# Fitting a minibinder's sheet to a diphosphokinase

The starting design, a 90-residue minibinder, lays a beta sheet across a loop and neighbouring helices of its target, 2-amino-4-hydroxy-6-hydroxymethyldihydropteridine diphosphokinase from Colwelliaceae. Every structure and binding effect here is computed, not measured.

Target sequence: MAKVYISIGSNIDKEQQIIASVKALQTEFDNVELSSVYECEPVGFKGDNFYNLVAGVTTDKTPAEVGDFLKSLEKAHGRIDFSKKFSARKMDLDILLYDDLVLTTPVQIPRDEITENAYVLQPLAELAGQLVHPTIQLSYNELWLNYNKTKQFINKIPFNWPEA

Starting binder: EKNLYIKVRKMKNMLAIPMIDREANKIYSLILKRKDDGTLRIVFRIGNKEVFVLEVNKLDEKDLETLKEKLKKILKEEFVKEVMEIVKEQ

The two are predicted to dock like this:
Amino acid sequence: MAKVYISIGSNIDKEQQIIASVKALQTEFDNVELSSVYECEPVGFKGDNFYNLVAGVTTDKTPAEVGDFLKSLEKAHGRIDFSKKFSARKMDLDILLYDDLVLTTPVQIPRDEITENAYVLQPLAELAGQLVHPTIQLSYNELWLNYNKTKQFINKIPFNWPEA
Amino acid sequence: EKNLYIKVRKMKNMLAIPMIDREANKIYSLILKRKDDGTLRIVFRIGNKEVFVLEVNKLDEKDLETLKEKLKKILKEEFVKEVMEIVKEQ
């Protein structure tokens, strides 16, 4: 069984897409843990704010299998014709970490956005702050405390999860 | 607070020197790890990307100068000085 951290984001039908994403993860994976939900401004374009969070899951799937599952889930919940450059995303799911592995193929793990984007780093630090980045060798708490917060607007928000 | 956050992590076979340039919001790491065959592998990264790797048997004066010259191409002079002091002390 591997411990996997997954970034979840949406800026179209955000509440419903976040709920759907988490439900799909809970169906497919074991021991799903969630950060708080955060609201953030889009980076690099104009658009509606995003909701973002990080999920920690346990699985027998390989990194490739997790990646394939997340891509299939994104496709099932979003049609994207000509907006692939940058844009609004209905459901955006990415592997951040897979145990302490360092991979460049089939997916980049650890994911670069962990240290680049507040909307990944803050929820990851909330959920797994004591965990150490396998190549950088700082904890996610340390990375967040030293992150230049003037670069990205992000706030923790209350979020109403449906009854199980 | 300084613009450079630097930490020294020592483990059985590894010395790790992660660094954050707070002003530039850049993350560096220098990792020195003793391999099972006795060689010392030195990896420098910017973020998650390997920039250079050195493999040596001992970290002698020639090896230290090689490392210093590689770091000078990437890091501010004051950061190189701090890192080299840490490496030499170990």

The binder's first three strands cover the target's loop residues I136, Q137 and L138 and reach helical T115, E142, L143 and N146. Further along, the binder meets target T135, P110 and D112. Each candidate is compared with the baseline, the best design so far.

## The first three strands

How would binding shift with K to R at position 7 and R to K at position 9? Binder K7 packs on target L138 and E142, forming a salt bridge with the latter, while R9 rests on target Q137. It would likely weaken. R7 keeps the bridge but stops packing on E142, and K9 trades packing for a hydrogen bond to Q137's backbone. Preserving charge may not preserve fit.

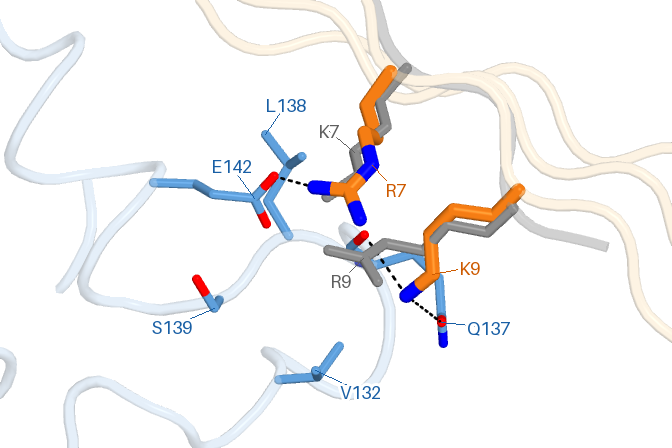
K to R at 7 and R to K at 9 near target Q137, L138 and E142, with old side chains gray, new ones orange and target residues blue. Each close-up shows one of several predicted models, with close polar atoms joined by dashes; only those that persist from model to model count as bonds in the text.

Is a candidate with R to I at position 9, M to T at 14 and I to Y at 27 the better binder? R9 lies on target Q137, M14 grazes it, and I27 nestles against target T115, I136 and L143. No, it is predicted to be far worse. Y27 keeps those partners and bonds to T115's backbone, but binder positions 9, 14 and 16 largely let go of Q137, which may explain the loss.

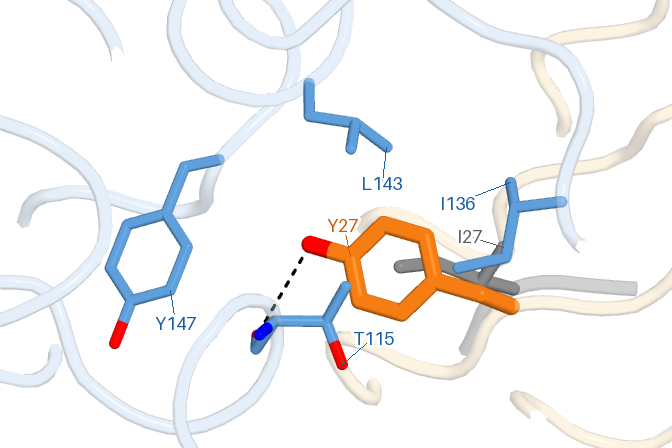
I to Y at 27 beside target T115, I136 and L143.

Consider Y to F at position 5, K to Q at 35 and E to K at 61: better, worse or equivalent? Only Y5 touches the target, packing on L138 and N146 and hydrogen-bonding to E142. The prediction is roughly equivalent. F5 loses the bond but keeps the packing, suggesting that the ring matters more than its hydroxyl.

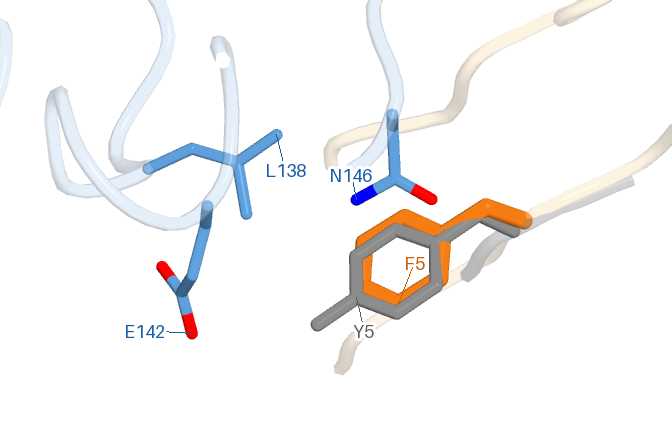
Y to F at 5 beside target L138, E142 and N146.

If the baseline acquires K to E at position 7 and I to G at 20, which way does binding move? K7 pairs with target E142, and I20 covers target L138, L143 and N146. Sharply downward, most likely, and no reliable complex emerges. Glutamate would face a like charge, and glycine removes a hydrophobic side chain while loosening the strand. Either could be responsible.

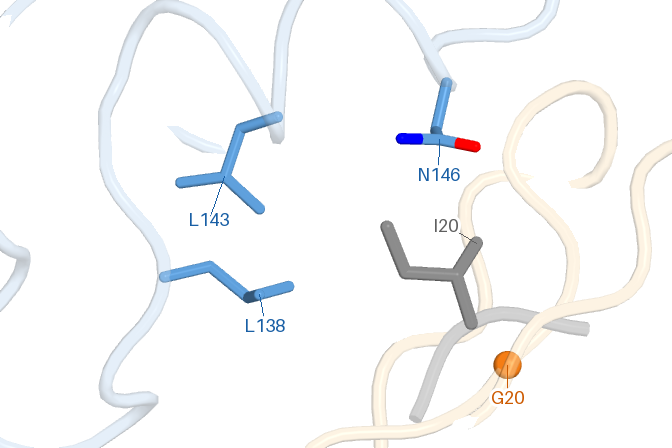
I to G at 20, overlaid on the earlier pose, with target L138, L143 and N146.

## The turn after strand 4 and the neighbouring sheet

Would you call R to Y at position 45, N to S at 48 and K to R at 49 better, worse or a tie? R45 packs on target T135, N48 hydrogen-bonds to T135 and P110's backbone, and K49 pairs with target D112. Better, by prediction, and this becomes the baseline. Y45 and R49 keep their predecessors' contacts. S48 retains the P110 bond, packs there too, and bonds to D112 instead of T135. Binder S29 and G47 now bond to T135 and P18 reaches target I136, although Y5 loses its bond to E142. The region seems to settle more snugly, with no single change isolated as the cause.

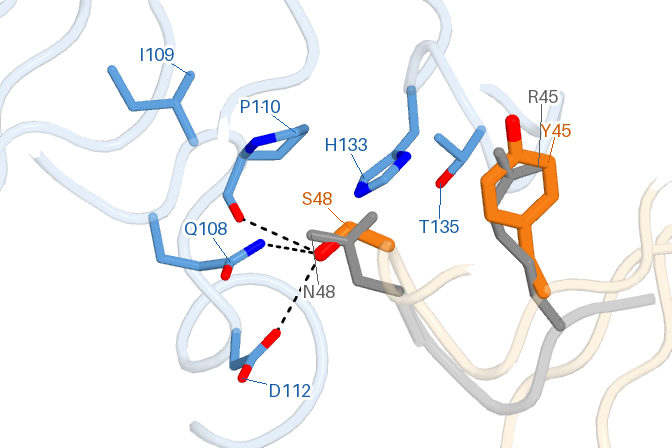
N to S at 48 and R to Y at 45 near target P110, D112 and T135.

Does a candidate with Y to D at position 5, R to H at 9 and I to V at 27 bind less well? These binder residues contact target L138 and N146, Q137, and T115 and I136, respectively. Yes, far less well in the prediction, with no dependable pose. Replacing a ring with an acid near target E142 is a plausible cause, though all three side chains shrink.

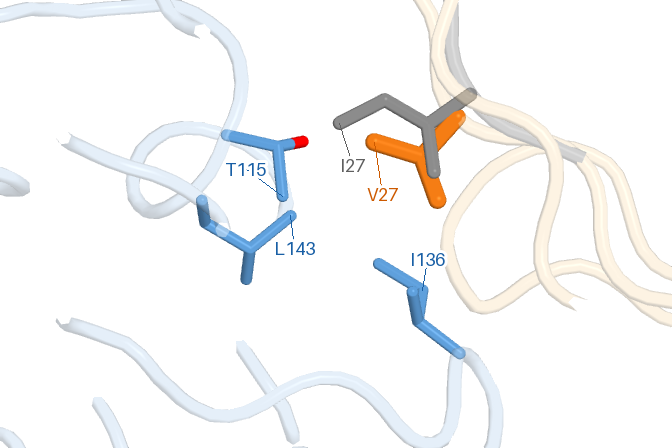
I to V at 27, overlaid on the earlier pose, with target T115, I136 and L143.

What happens to binding with I to F at position 20 and R to K at 49? I20 touches target L138 and N146, and R49 pairs with target D112. It would probably weaken. F20 exchanges L138 for L143, and K49 holds no steady contact. Binder Y5 regains its bond, but R9 and S48 lose theirs to the target backbone and P18 leaves I136. Lysine reaches D112 in the starting design, so the bulky ring may be shifting the sheet.

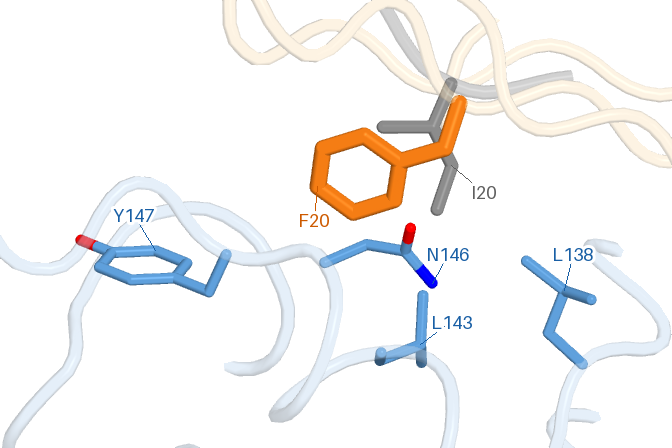
I to F at 20 among target L138, L143 and N146.

Is the binder improved by A to E at position 24, I to V at 27 and G to K at 47? A24 has no steady partner, I27 packs on target T115 and I136, and G47's backbone bonds to target T135. No, it is predicted to be much worse, and its placement is uncertain. Turns often need backbone angles that suit glycine, making K47 a suspect.

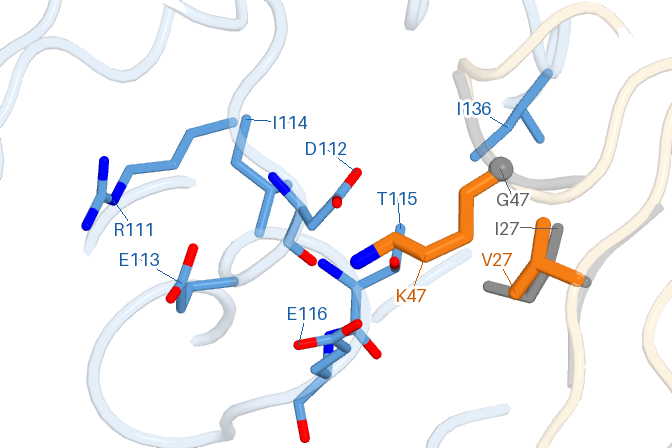
I to V at 27 and G to K at 47, overlaid on the earlier pose, near target D112, T115 and I136.

Weigh R to K at position 9, P to I at 18 and R to F at 49: gain, loss or neither? R9 holds target Q137, P18 sits on target I136 and L138, and R49 pairs with target D112. A large predicted loss, without a trustworthy pose. Phenylalanine cannot form the salt bridge, and isoleucine may fit poorly where the compact proline sits.

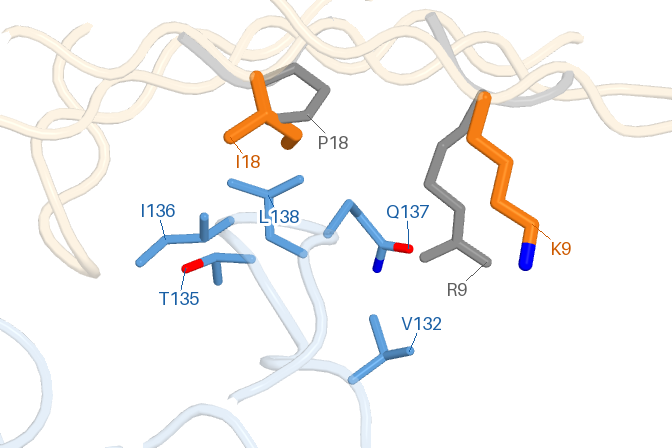
P to I at 18 and R to K at 9, overlaid on the earlier pose, near target I136, Q137 and L138.

## The face over target I136, L138 and N146

Suppose the baseline takes Y to F at position 5 and R to K at 41: where does binding go? Y5 now only packs on target L138 and N146, and R41 has no steady contact. Upward, most likely, and both changes are kept. F5 packs as before and K41 stays out of contact, so the contacts do not explain the gain. Shedding a hydroxyl that no longer bonds to the target might help.

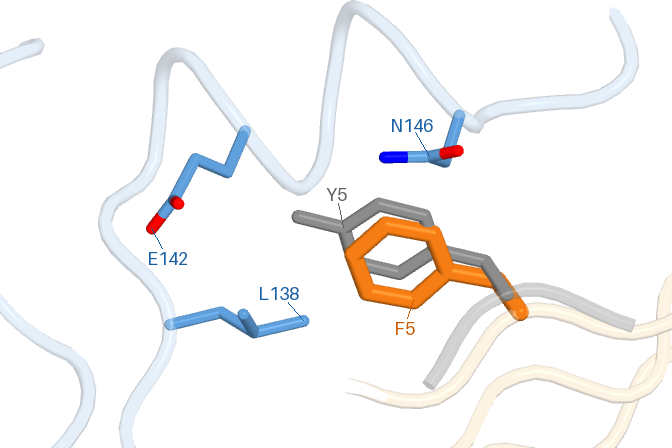
Y to F at 5 with target L138, E142 and N146.

How would you tag I to V at position 20, I to E at 31 and Y to W at 45: better, worse or tie? I20 touches target L138 and N146, I31 brushes target T135 and Q137, and Y45 lies on T135. Far worse, as modelled. V20 loses L138 and E31 finds no partner, although W45 adds target V102 and binder S29 bonds to I136's backbone. A charge at 31 or extra bulk at 45 could outweigh these additions.

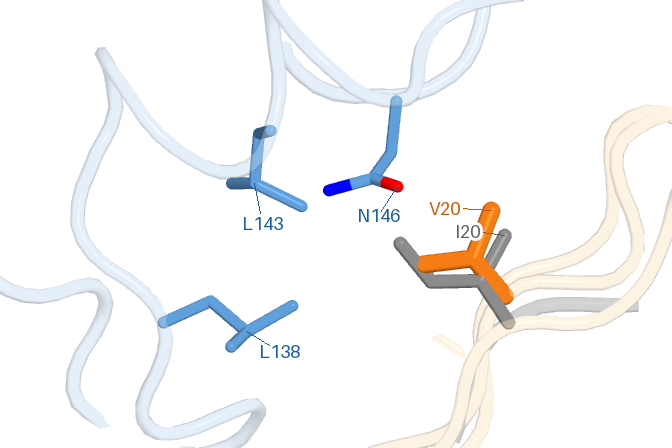
I to V at 20 beside target L138, L143 and N146.

Do I to V at position 27 and I to T at 31 make binding weaker? I27 rests on target T115 and I136, while I31 skims target T135 and Q137. No, binding is predicted to improve, giving a new baseline. V27 also reaches target L143, T31 only grazes T135, and binder S29 bonds to I136's backbone, though S48 loses its bond to D112. Smaller side chains may let strand 3 sit closer. The earlier losses with V27 therefore probably reflect its companion changes.

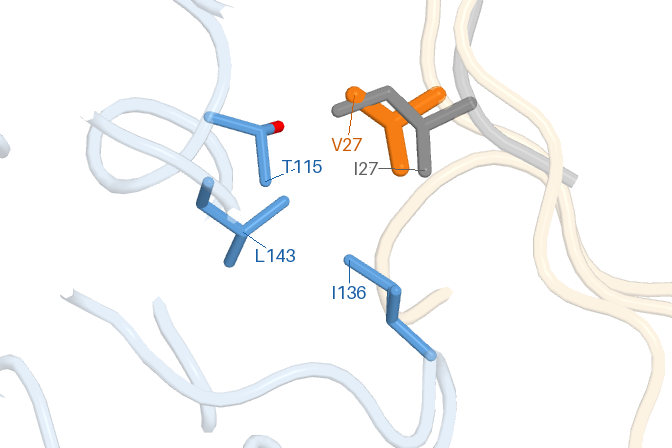
I to V at 27 against target T115, I136 and L143.

How would binding respond to P to R at position 18 and V to I at 27? P18 covers target I136 and L138, and V27 meets target T115, I136 and L143. It would likely weaken greatly, and no convincing pose remains. Earlier baselines accommodate I27, so a long, charged arginine on this hydrophobic patch is the likelier cause.

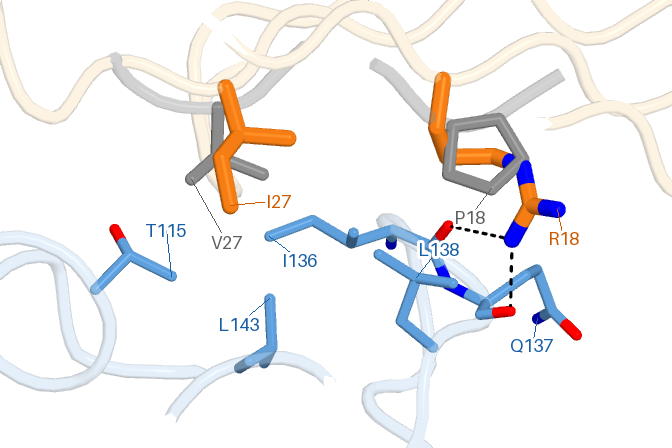
P to R at 18 and V to I at 27, overlaid on the earlier pose, near target I136, L138 and L143.

Is the candidate with A to P at position 16 and N to D at 25 the stronger binder? A16 touches target Q137, while N25 packs on target Y147 and bonds to N148's backbone. No, it is predicted to be far weaker, with no clear placement. Proline removes a backbone hydrogen-bond donor from strand 2, and aspartate lacks asparagine's side-chain donor. Either might disrupt the fit.

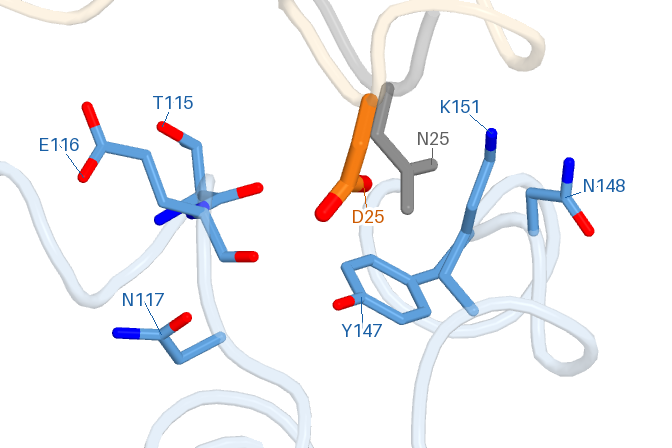
N to D at 25, overlaid on the earlier pose, near target Y147, N148 and K151.

Judge K to Y at position 7 with I to V at 20: stronger, weaker or equivalent? K7 pairs with target E142, and I20 packs on target L138 and N146. About equivalent by prediction, so the baseline stays. Y7 takes up L138, which V20 leaves, and bonds to N146. Binder F5 loses its packing and R9 its backbone bond, while P18 gains target Q137 and R22 gains N148. The exchanges appear to balance, so neither the salt bridge nor I20 looks indispensable.

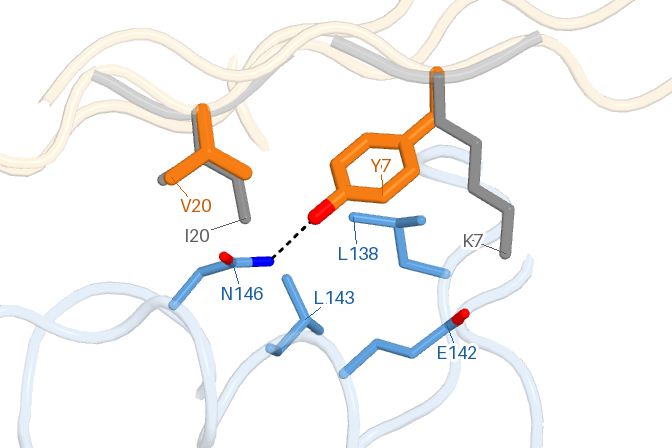
I to V at 20 and K to Y at 7 near target L138, E142 and N146.

## What this target wants

The best design carries F5, V27, T31, K41, Y45, S48 and R49. It is predicted to bind far better than the start, with a confidently modelled interface.

Final binder: EKNLFIKVRKMKNMLAIPMIDREANKVYSLTLKRKDDGTLKIVFYIGSREVFVLEVNKLDEKDLETLKEKLKKILKEEFVKEVMEIVKEQ

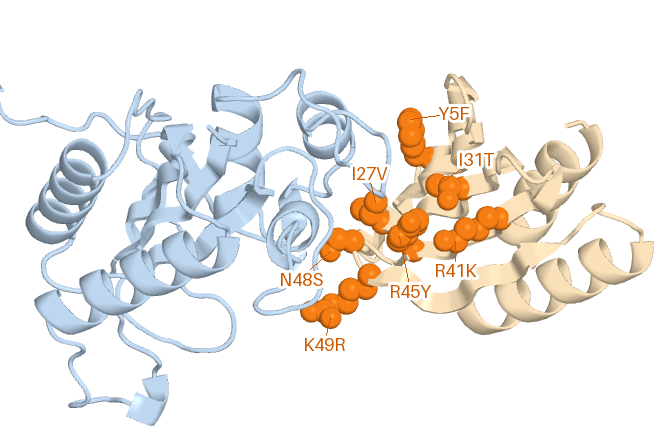
The final complex, target pale blue and binder pale orange, with side chains that differ from the start as orange spheres.

The predictions favor compact hydrophobic binder residues over target I136, L138 and L143: proline at 18, isoleucine at 20 and valine at 27, flanked by phenylalanine at 5. Around them, they favor binder R9 on target Q137, N25 by Y147 and N148, and S29 bonding to the backbone of T135 and I136. Binder Y45 and G47 hold target T135, while small, polar S48 and positive R49 serve Q108, P110 and D112. Position 7 accepts lysine facing target E142, or tyrosine when paired with V20.

Since changes always come in groups, the cautions are inferences. The predictions argue against acids at binder positions 5, 7, 25 and 31, bulk or charge at 18, glycine or a large ring at 20, proline at 16, and replacing R9 or G47.